# Fitting a nanobody to a DUF2188 surface

The site on this DUF2188 domain-containing protein posed a mixed chemical problem. Its strands presented tryptophans alongside arginines, and a neighboring loop offered backbone groups for hydrogen bonding. A binder had to cover nonpolar rings while accommodating the charges between them.

Target sequence: MLGRFTVRPSDDGSNRFGVWDGAVNGWRATGIDDERKARELAADLDVQYDAHGPRAADAVRHVDPSQRVQRATWSTGELDVWIRDNGVWLGRFRDQDGEIVWVPGSDLRPL

Starting nanobody (VHH): EVQLVESGGGLVQPGGSLTLSCAASGSTFNIGFMAWYRQAPGKKRELVAEITRGGSTRYMDSVKGRFTISRDNAKNSVYLQMNSLRAEDTAVYYCAATSFSGPDEYEEHWGQGTLVTVSS

Modelled complex:
Amino acid sequence: MLGRFTVRPSDDGSNRFGVWDGAVNGWRATGIDDERKARELAADLDVQYDAHGPRAADAVRHVDPSQRVQRATWSTGELDVWIRDNGVWLGRFRDQDGEIVWVPGSDLRPL
Amino acid sequence: EVQLVESGGGLVQPGGSLTLSCAASGSTFNIGFMAWYRQAPGKKRELVAEITRGGSTRYMDSVKGRFTISRDNAKNSVYLQMNSLRAEDTAVYYCAATSFSGPDEYEEHWGQGTLVTVSS
Repeated sequence: MLGRFTVRPSDDGSNRFGVWDGAVNGWRATGIDDERKARELAADLDVQYDAHGPRAADAVRHVDPSQRVQRATWSTGELDVWIRDNGVWLGRFRDQDGEIVWVPGSDLRPL
Repeated sequence: EVQLVESGGGLVQPGGSLTLSCAASGSTFNIGFMAWYRQAPGKKRELVAEITRGGSTRYMDSVKGRFTISRDNAKNSVYLQMNSLRAEDTAVYYCAATSFSGPDEYEEHWGQGTLVTVSS
């Protein structure tokens, strides 16, 4: 296995990059202007998960259709997948600008 | 299991003040959102104020400048300081705490309510 995280061009028509998580078949991060920064993030994540967590998420739950949610920062957006990562459920939150962040469930609520 | 216990309600004159308290017991979790709701006779329950684990707050328009929500994360407790009370603030006040614990595991906890009566 050559790594869980890979750099890919964003799928939003920008000339930006993202980090793809092969274990959940989804984006870990998007909107990265500099490919070198994306590669550094992917490498750091591979090291982090080799050292401290499962090689793949030990559970993935899709949310279809996506659920409207709010973060503990008051930001609102869409939740479309959960992963269990090192004992913590993380939701993939996409904001109004299309930016993705992974947020623990304790910092999310439904709208 | 989390239980919420409110206190501090009572009878007060218009223009007066009260502090409501709500303590969570029985759980070890950091609760991401805590809030006060109120329900007056014959009306729907409405959100009064809410506060996040990080201390960020929001208020309904009619209470801004008069009510202050705060929280003590070490005790999983939330407070509502109510100043310049008006007759229209008369209601049962409920404490609420909500978060996801995982997929399909949305947790919503409510207290039993404390009555606030604003009357001369």

Binding was never measured; all structures and outcomes here came from a prediction model. Residues are numbered sequentially along each chain, without an antibody numbering scheme. At each step, a script mutated the binder, and the variant was compared with the reference, the best design up to that point.

## 1. E50->V

The binder's E50, in CDR2, lay against target W74 and formed a salt bridge with target R109. Valine was predicted to destabilize the complex. It still touched the tryptophan but could not pair with the arginine, which probably accounted for the loss. The starting design remained the reference.

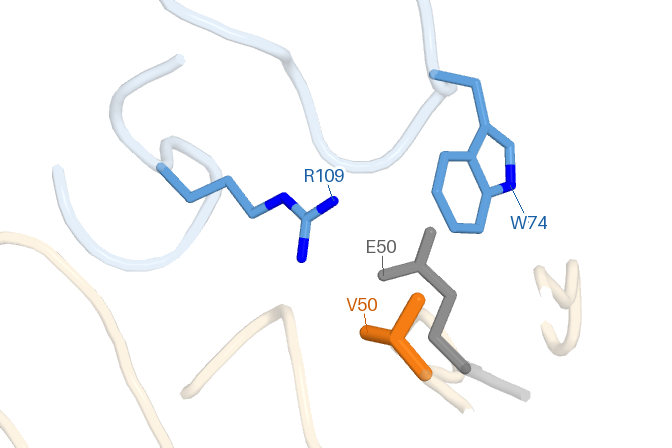
E50->V beside target W74 and R109, with the old side chain gray, the new one orange and target residues blue. Here and below, any dashes link polar atoms that lie close in one sampled model; some don't hold up in repeat predictions, and the text doesn't count them.

## 2. T57->L

T57, also in CDR2, only grazed target W74. Leucine left predicted affinity essentially unchanged and was not kept. Its contact was just as marginal, suggesting that the added hydrophobic surface went unused. Nearby, binder T52 gained a hydrogen bond to the target's A72 backbone, while binder S56 lost one to W74.

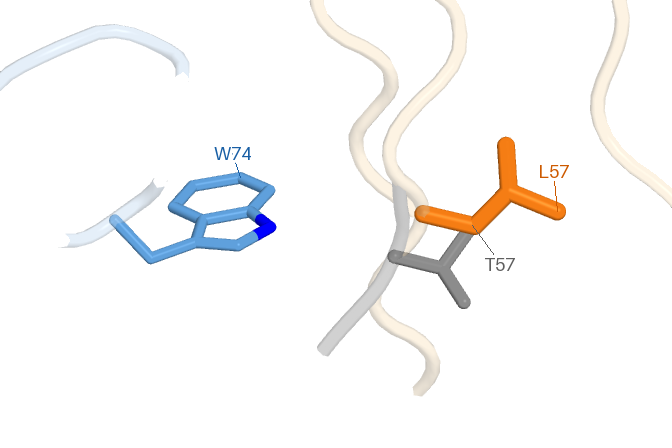
T57->L next to target W74.

## 3. E50->Q and G102->L

This step neutralized E50, the partner of target R109, and enlarged G102, a CDR3 residue that brushed target W82 and W89. The pair was strongly disfavored by the calculation, and the binder could not be placed reliably. Either the missing charge or crowding near the tryptophans could have been responsible.

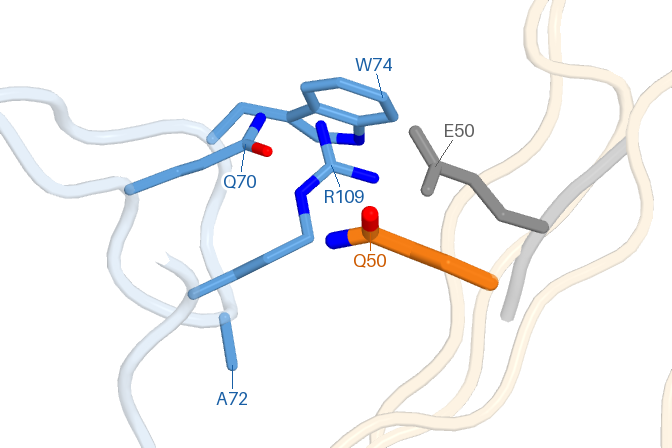
E50->Q with target Q70, A72, W74 and R109.

## 4. R58->K and S99->G

R58 in CDR2 rested on target W74, and S99 in CDR3 on target S106. The double mutation came out ahead in the prediction and became the reference.

Lysine preserved the W74 contact, while glycine only skimmed target G105, S106 and L108. Binder Y106 now reached target R109, and the T52 hydrogen bond again appeared as the S56 bond disappeared. Glycine may have let CDR3 settle more comfortably against the target, although this step alone could not assign the credit.

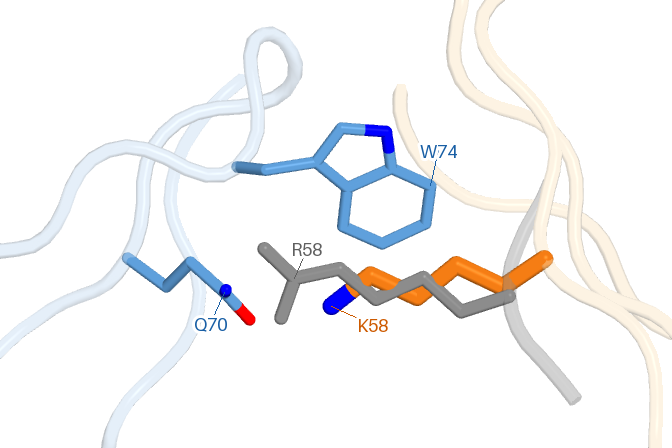
R58->K near target Q70 and W74.

## 5. F29->S and F100->W

F29 in CDR1 touched target S106. F100 in CDR3 sat among target W82, G105, L108, R109 and P110, with backbone hydrogen bonds to G105, S106 and L108. The variant came out level in the prediction, so the reference stood.

Serine largely withdrew from S106. Tryptophan additionally reached target Q67 and V69 but lost the L108 bond, and binder T52 lost its hydrogen bond too. The mutations could each have been neutral or could have offset one another.

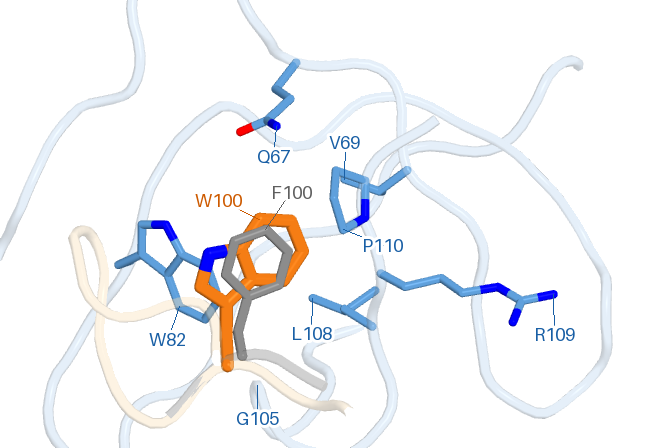
F100->W among target Q67, V69, W82, G105, L108, R109 and P110.

## 6. F33->W and F100->L

F33 in CDR1 spanned target R71, A72, W74, D107, L108 and R109, while F100 occupied the patch beside target W82. Predicted affinity was much lower with both replaced.

Leucine retained the partners of F100. Tryptophan gained target Q70 but left D107 and L108, and the backbone bond between binder G32 and target S106 was among the other losses. This suggested a disturbed CDR1, though the smaller leucine might also have filled its site less well.

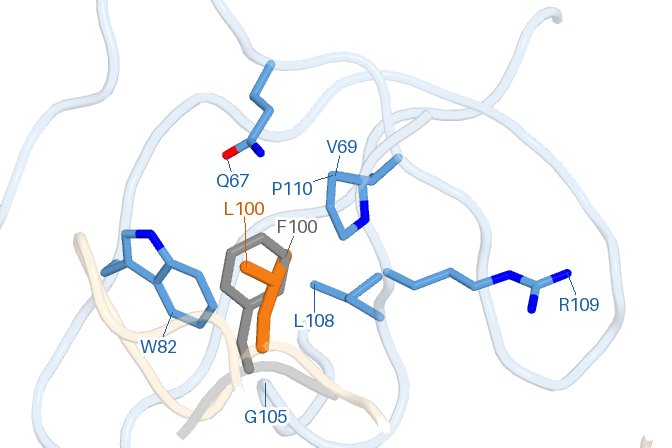
F100->L with target residues including W82, G105, L108, R109 and P110.

## 7. F33->E

Here F33 alone was changed, exchanging a ring that stretched from target A72 to L108 for a carboxylate. The variant fell far behind in the prediction. Glutamate formed a salt bridge with target R109, but the ring's packing vanished, along with the backbone bond from binder G32. Binder L47 and E50 picked up contacts with target T73, suggesting a shifted interface. An ion pair was apparently poor compensation for broad nonpolar contact.

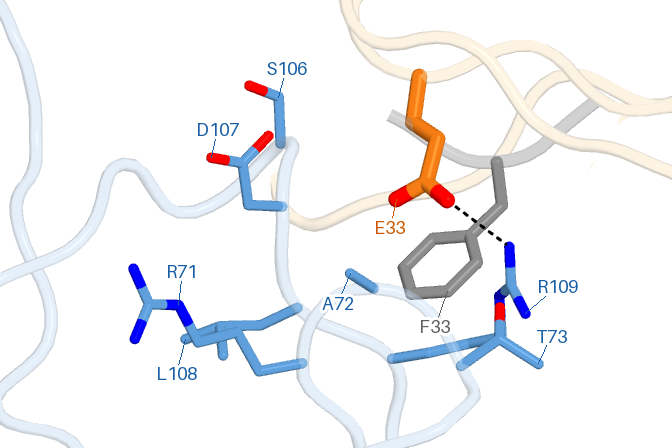
F33->E amid target R71, A72, T73, S106, D107, L108 and R109.

## 8. G102->F

G102 had only glancing contact with target W82 and W89. Phenylalanine was predicted to destabilize the complex severely. The ring did settle against W89, but binder F100 lost its backbone bond to target L108. Those changes hardly explained so large a penalty; the loop may have needed glycine's small size or unusual backbone freedom.

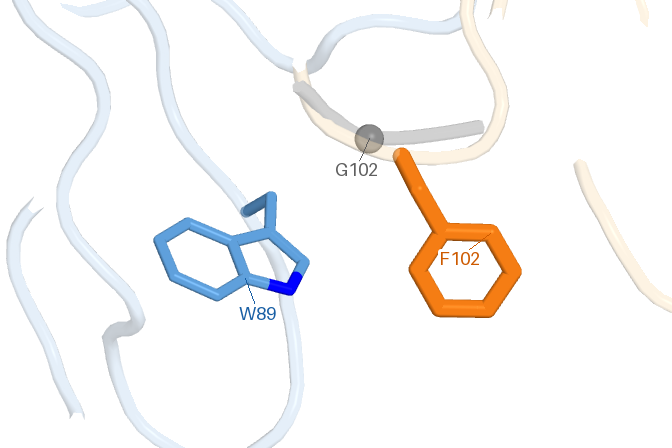
G102->F beside target W89.

## 9. K58->R

K58 lay against target W74, and this mutation restored the original arginine. The calculation showed no real preference, so lysine stayed. Arginine touched the same tryptophan, as expected of another long, cationic side chain. Because this variant differed from the start only by S99->G, it pointed to that glycine as the source of the gain in step 4.

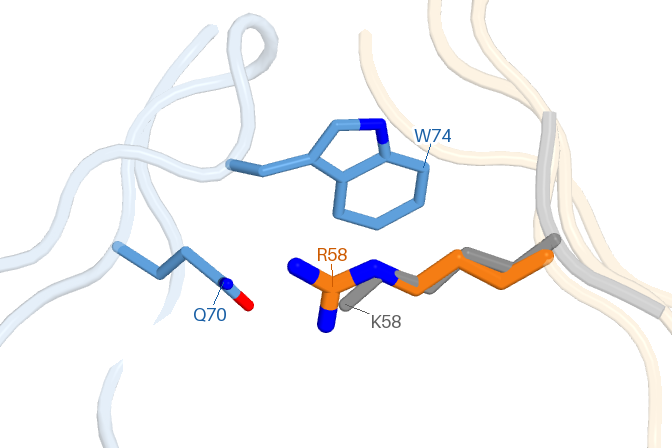
K58->R near target Q70 and W74.

## 10. P103->T

P103 in CDR3 nestled against target R61, W82 and W89. With threonine, predicted affinity was far lower. The same neighbors remained, and its backbone even gained a hydrogen bond to W82, so the contacts did not explain the result. Proline's restricted backbone may have held the loop in a suitable shape.

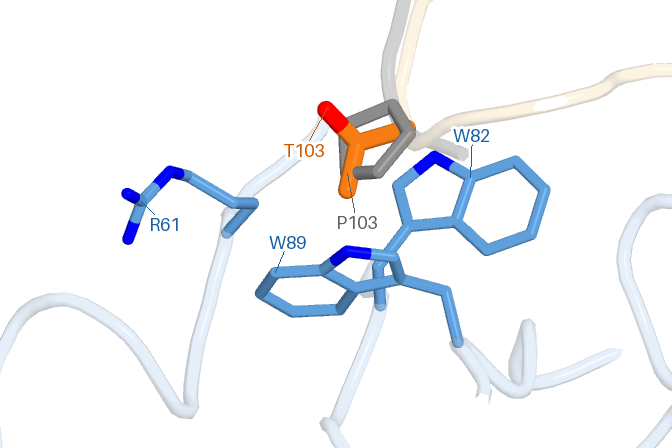
P103->T with target R61, W82 and W89.

## 11. G102->W

The glycine at the edge of target W82 and W89 was next replaced with tryptophan. The calculation heavily disfavored it and gave no dependable binding arrangement. As with phenylalanine, a bulky residue probably could not fit without distorting this part of CDR3.

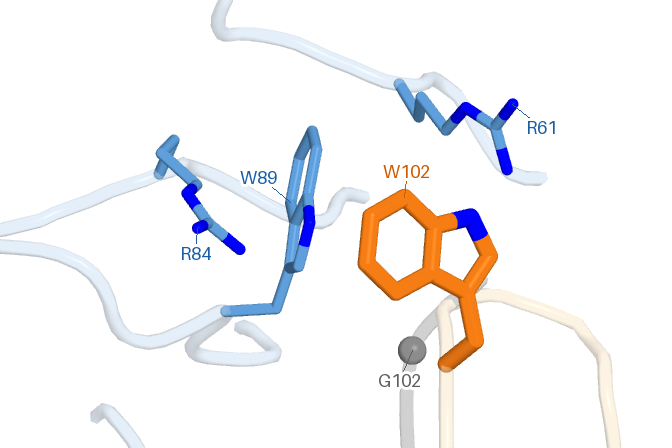
G102->W with target R61, R84 and W89.

## 12. G32->K and T98->Q

G32 in CDR1 shared a backbone hydrogen bond with target S106, while T98 in CDR3 lightly touched target S106 and R109. Together the mutations came out far behind in the prediction.

Glutamine hydrogen-bonded to R109, but lysine lost the S106 bond. The salt bridge from binder R53 to target D107 also disappeared, as did binder S56's contact with target W74. A side chain at position 32 may have displaced CDR1, but neither mutation was tested alone.

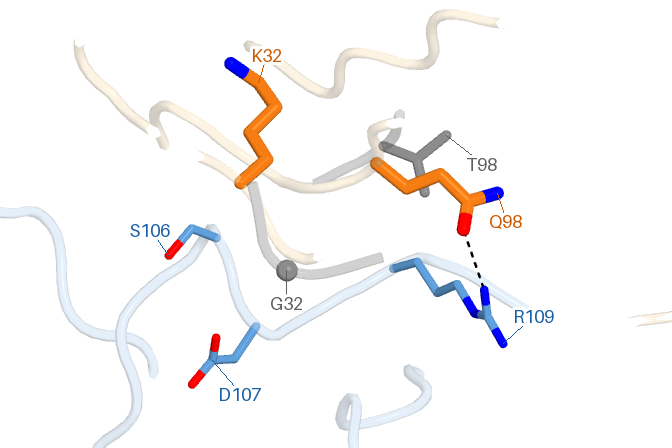
G32->K and T98->Q near target S106, D107 and R109.

## 13. N30->E and F33->Q

The backbone of N30 in CDR1 hydrogen-bonded to target S106, and F33 covered the patch around target A72 and L108. This pair was predicted to destabilize the complex greatly.

Glutamate made no lasting contact. Glutamine touched target A72 and D107 and bonded to the S106 and D107 backbone, while binder D104 gained a salt bridge with target R61. These polar gains seemingly could not offset reduced packing and the hydrogen bonds lost at binder positions 30, 32 and 52.

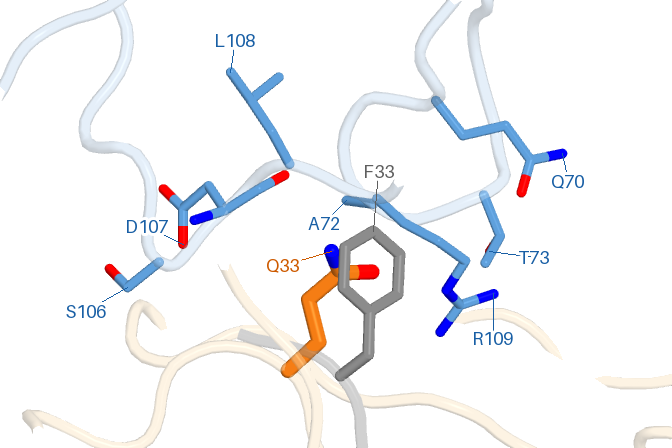
F33->Q with target residues including A72, S106, D107, L108 and R109.

## 14. G102->Y and P103->I

Both residues faced target W82 and W89, the glycine loosely and the proline closely. Replacing them sharply lowered predicted affinity and left the binder's position uncertain. Adding bulk while removing both glycine and proline plausibly changed the loop's shape, though their separate effects were unresolved.

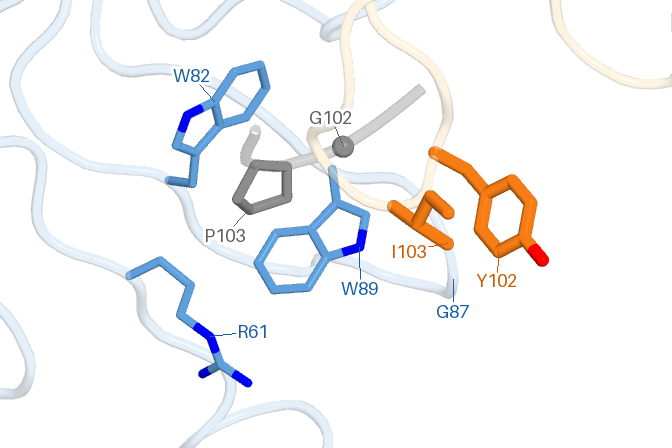
P103->I and G102->Y, overlaid on the earlier design's pose, with target R61, W82, G87 and W89.

## 15. P103->L and Y106->I

P103 contacted target R61, W82 and W89, and Y106, further along CDR3, leaned on target R109 and P110. The variant was strongly disfavored by the calculation. No trustworthy complex emerged, so lost loop rigidity and lost aromatic contact with the arginine both remained possible causes.

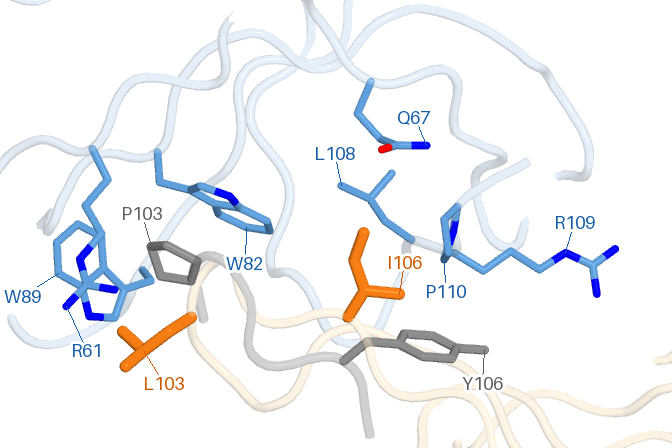
P103->L and Y106->I with target residues including R61, W82, W89, R109 and P110.

## 16. P103->I

This step changed only the proline lying against target R61, W82 and W89. Isoleucine came out far behind in the prediction, with no reliable placement. It was therefore sufficient to cause a loss like that in step 14. Since polar threonine and nonpolar isoleucine both fared badly, proline's geometry likely mattered more than hydrophobicity alone.

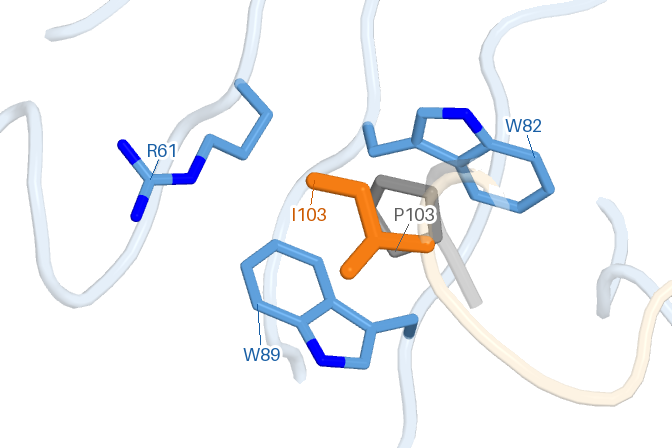
P103->I beside target R61, W82 and W89.

## 17. F33->R and S101->T

The broad footprint of F33 included target R109, whereas S101 in CDR3 scarcely met target W89. Predicted affinity dropped steeply with the two mutations.

Threonine stayed peripheral. Arginine lost most of the ring's contacts and put a positive charge close to R109. Binder G32, T52 and R53 lost polar interactions, although binder K58 and D104 gained contacts. Repulsion and poorer packing at position 33 were the likelier causes, but threonine could have contributed.

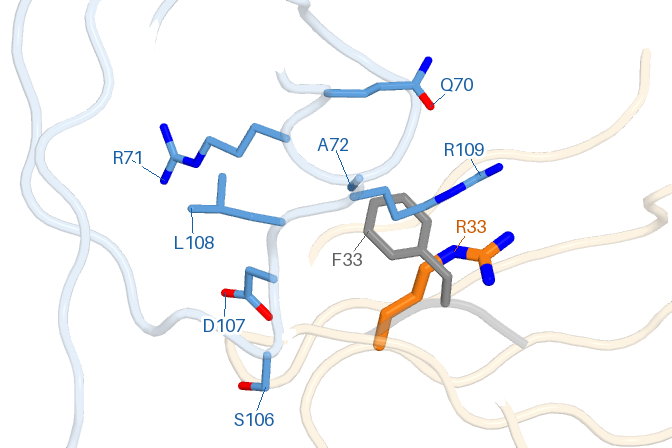
F33->R among target Q70, R71, A72, S106, D107, L108 and R109.

## 18. T52->R and S101->D

T52 in CDR2 fitted against target A72 and W74 and hydrogen-bonded to the A72 backbone; S101 skirted target W89. The mutations were predicted to destabilize the complex substantially. Arginine retained only packing against A72, and aspartate remained marginal. Arginine may have been too long for the site, or the new negative charge may have unsettled CDR3.

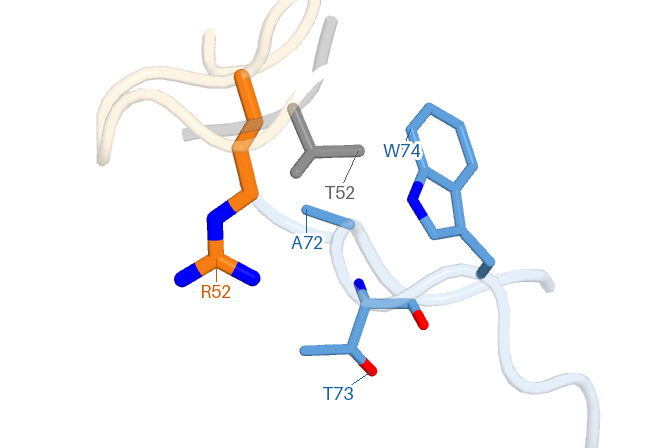
T52->R next to target A72, T73 and W74.

## 19. F29->S

F29, which touched target S106, was now mutated alone, still on the step 4 reference. Serine was favored by the calculation and carried forward.

It made little contact with S106, and hydrogen bonds from binder T52 to target A72 and binder F100 to target L108 were lost, so the contacts did not explain the gain. Removing the large ring may have eased the fit of CDR1. The result also suggested that F100->W had cancelled this benefit in step 5.

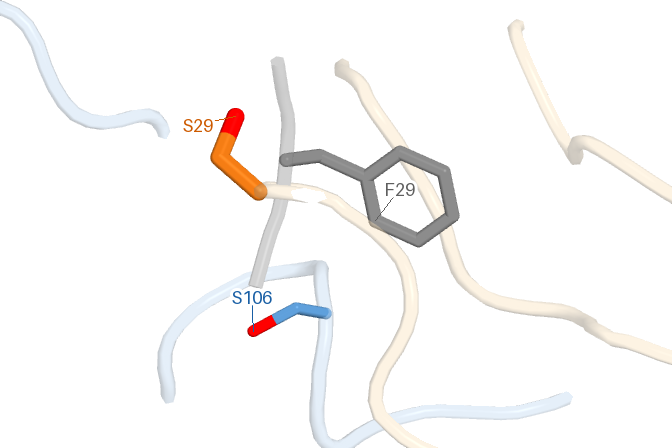
F29->S beside target S106.

## The final design and what the target wants

The best design combined F29->S, R58->K and S99->G. It came out far ahead of the start in the prediction, with a confidently modelled interface.

Final sequence: EVQLVESGGGLVQPGGSLTLSCAASGSTSNIGFMAWYRQAPGKKRELVAEITRGGSTKYMDSVKGRFTISRDNAKNSVYLQMNSLRAEDTAVYYCAATGFSGPDEYEEHWGQGTLVTVSS

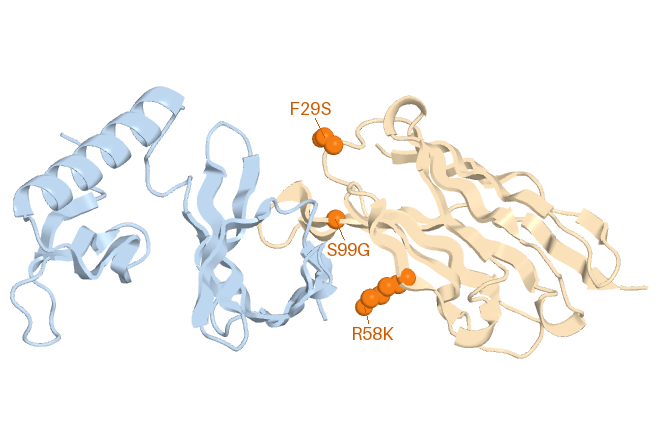
The final complex, with the target pale blue, the binder pale orange and the side chains from F29->S, R58->K and S99->G as orange spheres.

The predictions favored an interface built around the binder's F33 and F100. F33 spanned the target from A72 and W74 to L108 and R109, and every variant replacing it fell far behind, although only glutamate was tested alone. F100 lay between target W82 and P110 and bonded to the backbone of G105 and S106; neither variant that changed it offered an advantage.

Around this core, the calculation preferred an acidic residue at binder position 50 for target R109, and glycine followed by proline at 102 and 103 beside target W82 and W89. Paired mutations gave less direct support for keeping the binder's small G32, compact T52 and aromatic Y106. Either lysine or arginine served at position 58 against target W74, and binder D104 paired with target R61 in the final model.

The predictions argued against bulk at binder position 102, replacing the proline at 103, and trading the ring at 33 for polar or charged groups, even when new contacts appeared. The gains came with smaller residues near target S106, serine at binder position 29 and glycine at 99, while the main anchors stayed in place.